The target is 5-hydroxyisourate hydrolase from Saccharomycetales, an enzyme of uric acid breakdown. The binding site spans strands and loops, chiefly near the two ends of its sequence. The designs are 72-residue minibinders.

Target sequence: MVDPITCHILDTTLGKPASNVIVQLYHVSDTSETAKIQQFAISRTDNDGRIKNWTFDQNNADNEKYGIQGNQWVKLVPGVYKIKFLTGKYFINQNNNRTFFPYVEIIFQVDDPDEHYHIPLLLSNHSYTTYRGS

Starting binder: SESDKKVLERMFERRYEILGEEEFKKLYEEILEDSSSNPDDDEIFYFNVEGTYYEVANRDYLNEMRKILKRN

Here is the predicted structure of the unmutated complex.
Amino acid sequence: MVDPITCHILDTTLGKPASNVIVQLYHVSDTSETAKIQQFAISRTDNDGRIKNWTFDQNNADNEKYGIQGNQWVKLVPGVYKIKFLTGKYFINQNNNRTFFPYVEIIFQVDDPDEHYHIPLLLSNHSYTTYRGS
Amino acid sequence: SESDKKVLERMFERRYEILGEEEFKKLYEEILEDSSSNPDDDEIFYFNVEGTYYEVANRDYLNEMRKILKRN
Repeated sequence: MVDPITCHILDTTLGKPASNVIVQLYHVSDTSETAKIQQFAISRTDNDGRIKNWTFDQNNADNEKYGIQGNQWVKLVPGVYKIKFLTGKYFINQNNNRTFFPYVEIIFQVDDPDEHYHIPLLLSNHSYTTYRGS
Repeated sequence: SESDKKVLERMFERRYEILGEEEFKKLYEEILEDSSSNPDDDEIFYFNVEGTYYEVANRDYLNEMRKILKRN
């Protein structure tokens, strides 16, 4: 079963998938200036630049509220999410290259919990592109 | 906007210079595959170049890549 939120990272400088990128996922309580932002999942891209599954913090008391039971994401809860890509570490590991983006964060809205949400990141040292993928 | 499209053109021209035709075409095909969540061409692509945020429609993003490929 595919998790309800996925991503795919392409290195547009090299023209190939961005492998071994650490990706973190957060709940965002609302869109105000005082929103609480709490990490609940982490993953790492594979050789195709995609994640296979998320790893969830077993000690997070809010897991069940957000549809996570044990190690499984059983239900997507509508709300605001943030996905964070550790792009700086990627470029350092790649060739000790400089990047304008030590990390990239994308905040998005989940309205329909029955849909799949795919977040592509087209990444170079000085630019990125994102959109809602499929 | 027209100015956002201009930035996009420059971005892709530089990408093509770095990658060459074969790798740029492969990149185009990967993006096309990932971007086919239906729509139609109204979906917005958001891109950031050196800290400045820009937007173009899906169709314009892909069309700029096609223009550079000149229809292999």

All structures here are models, and every verdict on binding is a prediction drawn from them, not a measurement. Each trial is compared with the baseline, the best design so far. Substitutions are always in the binder.

## Trial 1

What happens with N48D in strand 1 and Y61L in helix 3?

Result: Predicted affinity falls sharply, and the complex cannot be modeled reliably. In the baseline, N48 rests against target F101 and Y128, while Y61 touches target L122 and hydrogen-bonds to T129. Adding charge beside aromatic rings could be costly, as could losing the tyrosine hydroxyl.

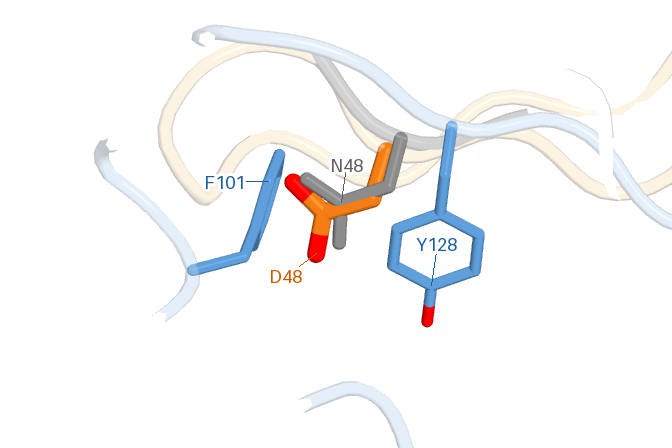
N48D near target F101 and Y128, with the old side chain gray, the new one orange and target residues blue. These views use one predicted model apiece and draw its polar contacts as dashes; the text counts only contacts that most of the models share.

## Trial 2

Does I18L, in helix 1, make a difference?

Result: Computed binding is essentially unchanged, and the baseline stays. I18 only grazes target T13, and leucine makes no lasting contact, so this position probably contributes little.

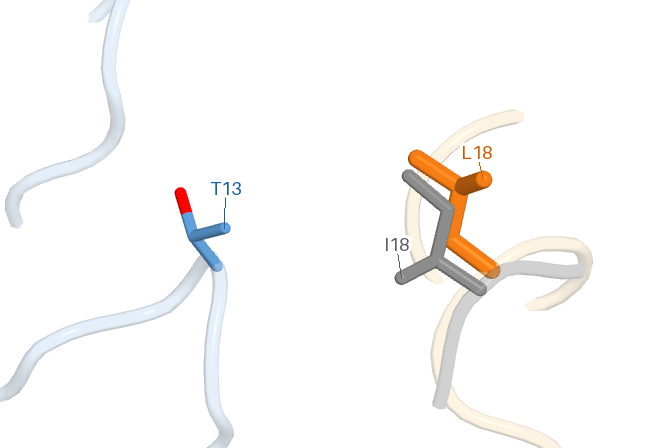
I18L beside target T13.

## Trial 3

How does the binder respond to S35L in helix 2 with N48L?

Result: It is predicted to bind far worse, with no dependable pose. S35 lies against target Y131, where leucine may be too bulky. N48 pairs with target Y128 through its backbone, and its neutral amide may suit that setting better than aspartate or leucine.

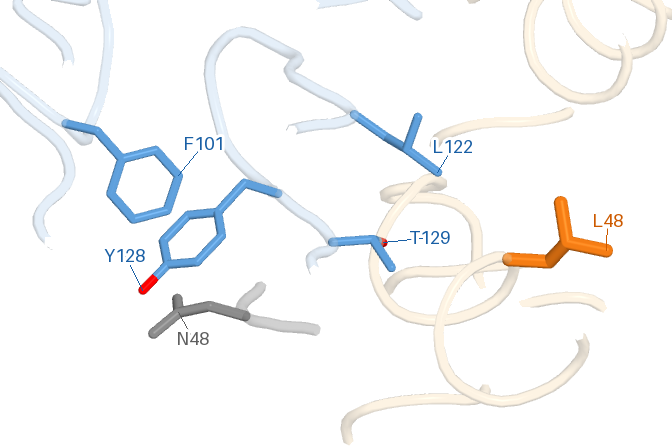
N48L laid onto the baseline pose, with target F101, L122, Y128 and T129.

## Trial 4

What follows from R15D and L19N, both in helix 1?

Result: The pair is expected to reduce affinity greatly, leaving the binder's placement uncertain. R15 contacts target T12, and L19 covers target L14 and G15. Two short polar side chains may cover this loop poorly.

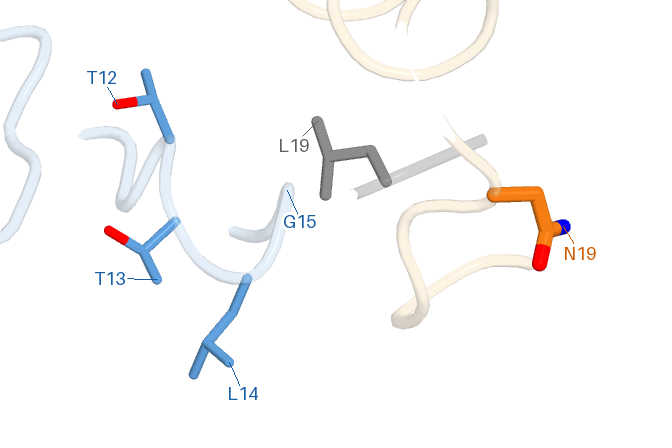
L19N by target T12, T13, L14 and G15.

## Trial 5

And Y46L in strand 1, together with Y61N?

Result: Computed binding goes down steeply, and no trustworthy pose emerges. Y46 bonds to target T130 through its backbone, which leucine could in principle still do. Suspicion therefore leans toward the shortened side chain at 61, though neither change is isolated.

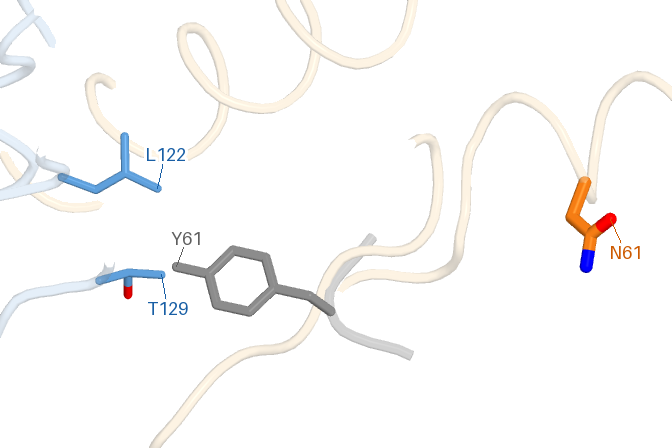
Y61N overlaid on the baseline pose, with target L122 and T129.

## Trial 6

What comes of E43M in a loop and F47D in strand 1?

Result: Predicted affinity falls a long way, and the docking becomes unreliable. E43 hardly reaches target R132, whereas F47 sits against target T129. Replacing that ring with a carboxylate, which is costly to bury and poor at forming strands, seems the likelier cause.

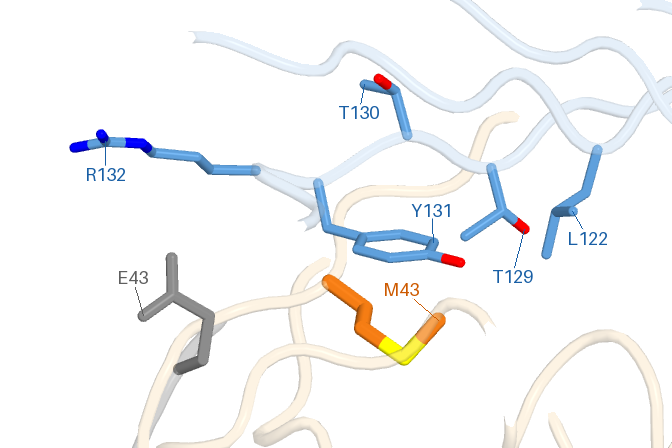
E43M placed on the baseline pose, with target L122, T129, T130, Y131 and R132.

## Trial 7

How does L19Q fare alongside the loop substitution E50R?

Result: These are predicted to diminish binding severely, with no convincing complex. Glutamine puts a polar group where leucine meets target L14. Binder E50 leans on target H126 and pairs with its backbone, an arrangement that reversing the charge might disturb.

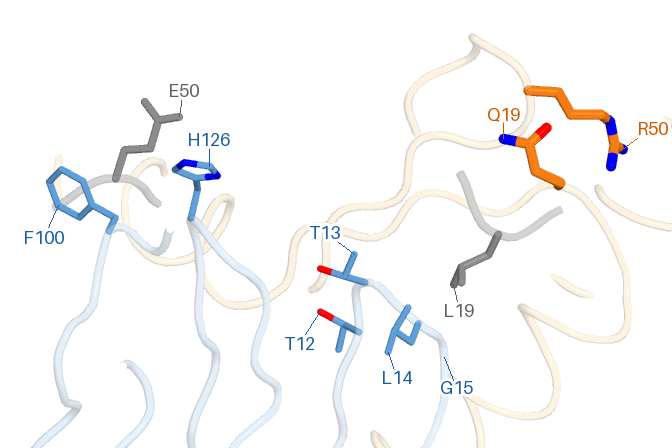
L19Q and E50R laid onto the baseline pose, with target T12 to G15, F100 and H126.

## Trial 8

What about M11S in helix 1 with E50V?

Result: The variant is predicted to bind worse, though the drop is milder, and its pose is uncertain. M11 only brushes target S127 and T129. Branched valine may fit the loop at target H126 poorly, or serine may weaken the binder's own helix.

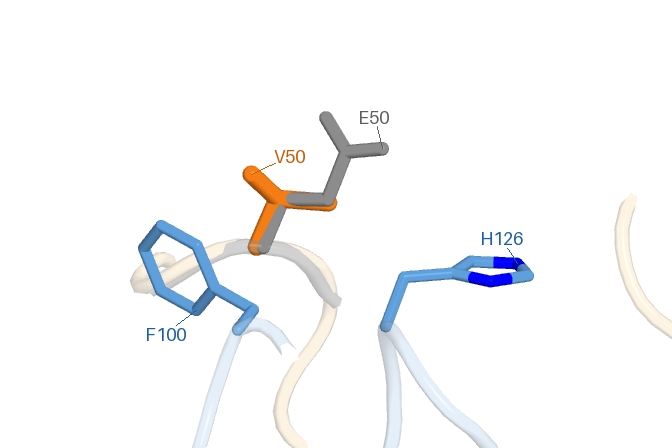
E50V near target F100 and H126.

## Trial 9

Where do L19R and E50D lead?

Result: Computed binding goes far down, without a settled pose. Aspartate keeps the charge of binder E50 but shortens its reach toward target H126. Arginine is another polar replacement for L19, suggesting that target L14 prefers a hydrophobic neighbor.

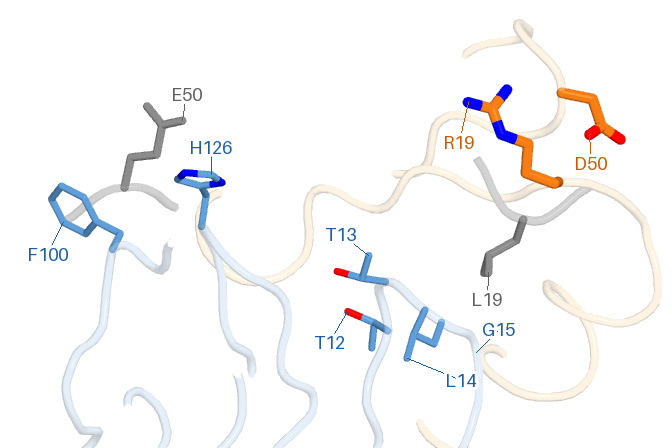
L19R and E50D overlaid on the baseline pose, with target T12 to G15, F100 and H126.

## Trial 10

What do E23K and L27I do in helix 2?

Result: Predicted affinity rises sharply, and this design becomes the baseline. E23 scarcely meets target G15, but K23 hydrogen-bonds to the backbone of target L14. I27 keeps leucine's contact with target T12 and adds G15. Nearby, binder L19 loses G15, and R15 gains a hydrogen bond to target S127.

Lysine can donate to a backbone carbonyl, which glutamate normally cannot, and isoleucine may fit the loop more snugly. Either or both could explain the gain.

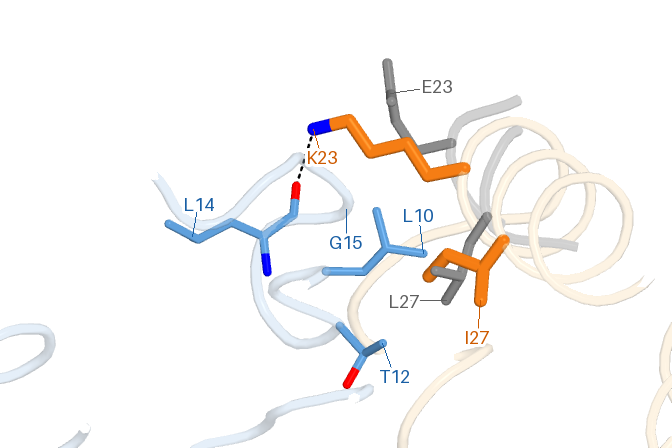
L27I and E23K with target L10, T12, L14 and G15.

## Trial 11

What is the effect of M11F with Y61D?

Result: The pair is expected to reduce affinity heavily, and the model finds no secure pose. M11 is marginal to the interface, though a ring there could crowd it. Aspartate brings charge to 61 and probably cannot reproduce tyrosine's packing and hydrogen bond at target T129.

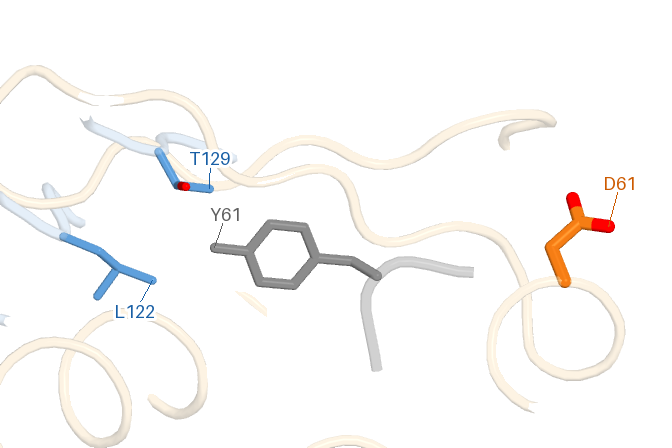
Y61D placed on the baseline pose, with target L122 and T129.

## Trial 12

How do E30K in helix 2 and Y61M perform?

Result: Predicted affinity falls drastically, with the binder's position unresolved. Lysine reverses the charge of E30, which lies against target L10. Methionine lacks a ring and a hydroxyl to offer target T129. Leucine, asparagine, aspartate and methionine at 61 all accompany large predicted losses, pointing to tyrosine's importance, although each comes with a second substitution.

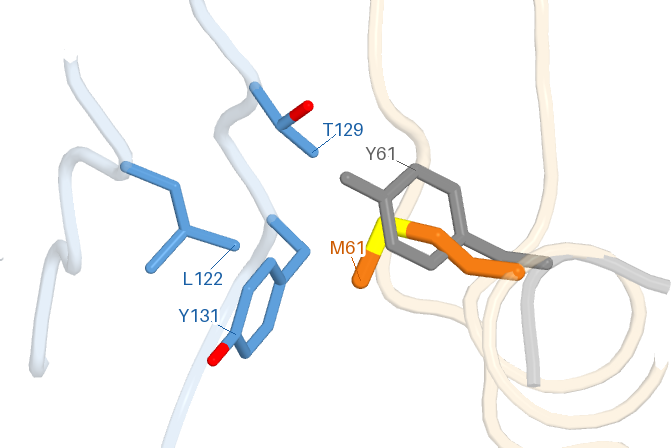
Y61M laid onto the baseline pose, with target L122, T129 and Y131.

## Trial 13

What happens with D34E in helix 2 and F45I in strand 1?

Result: This design is predicted to bind much worse, and its pose is doubtful. D34 hydrogen-bonds to target H8 and S134 and forms a salt bridge with target R50. F45 lies across target T129 and Y131. Although both substitutions keep their chemical class, glutamate may overreach and isoleucine may cover too little surface.

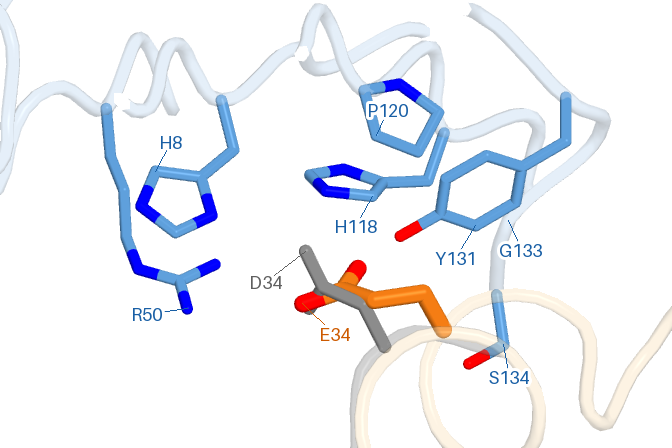
D34E among target H8, R50, H118, P120, Y131, G133 and S134.

## Trial 14

What does R15Q do on its own?

Result: It is predicted to boost binding and is carried forward. Arginine contacts target T12 and hydrogen-bonds to S127, while glutamine only skims both. Binder D34 also trades its links to target H8 and R50 for a hydrogen bond to Y131. These contacts do not readily explain the gain.

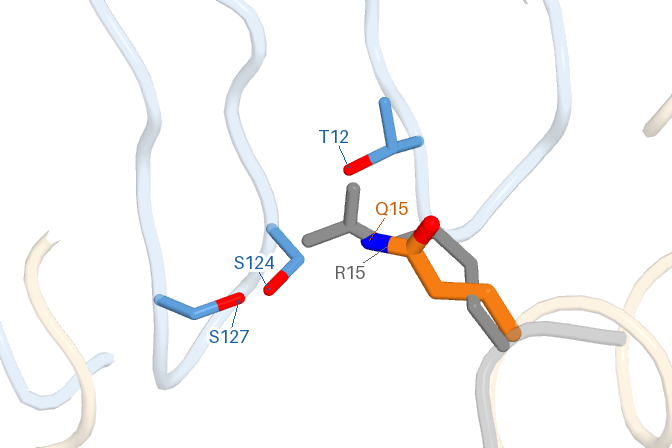
R15Q near target T12, S124 and S127.

## Trial 15

How do E43V and Y46H play out?

Result: Computed binding goes up, and both join the baseline. In the preceding design, E43 hydrogen-bonds to the backbone of target R132, whereas V43 rests on Y131. H46 preserves the backbone bond to target T130, and binder V49 loses contact with target S127. Valine's nonpolar contact with the Y131 ring plausibly helps, but histidine may contribute too.

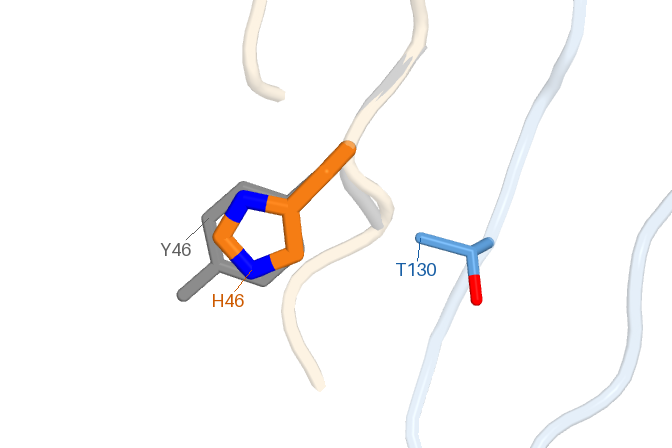
Y46H beside target T130.

## Trial 16

What about L19I with Y53N in strand 2?

Result: Predicted affinity holds about steady, so neither is kept. L19 now spans target T12, T13 and L14, while I19 covers L14 and G15. N53 loses tyrosine's hydrogen bond to target Y128, and binder D34 no longer packs against Y131. Unless the effects cancel, another hydrophobic residue serves at 19 and the Y53 bond is dispensable.

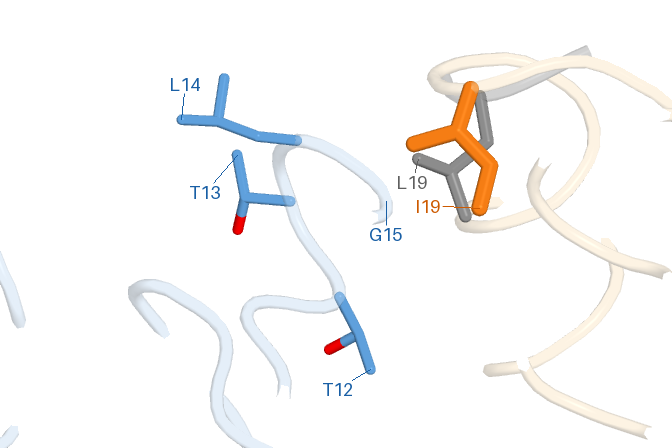
L19I with target T12, T13, L14 and G15.

## What the predictions favor

The best design comes from trial 15 and carries R15Q, E23K, L27I, E43V and Y46H. Its interface is confidently modeled, and it is predicted to bind far better than the start.

Final binder: SESDKKVLERMFERQYEILGEEKFKKIYEEILEDSSSNPDDDVIFHFNVEGTYYEVANRDYLNEMRKILKRN

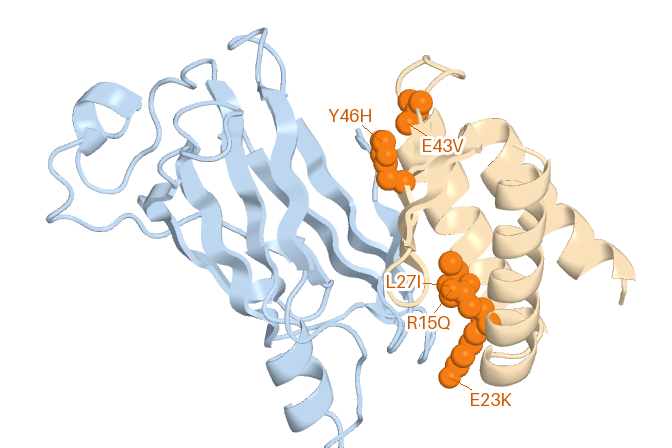
The final complex, with the target pale blue, the binder pale orange and side chains changed from the start as orange spheres.

Along target H126 to Y131, the predictions favor a binder strand and loop paired through the backbone at 46, 48 and 50. They favor keeping aromatic F45 and F47, neutral N48, E50, and Y61 for packing and hydrogen bonding at target T129. Valine at 43 and aspartate at 34 suit target Y131.

At the target's T12 to G15 loop, they favor leucine or isoleucine at binder 19, isoleucine at 27, lysine at 23 to reach the backbone, and glutamine at 15, which hydrogen-bonds to T12 in the final model.

The changes to avoid are polar residues at 19, loss of the rings at 45, 47 or 61, and replacement of D34, N48 or E50. Because these warnings all come from paired substitutions, the blame on any single position remains an inference.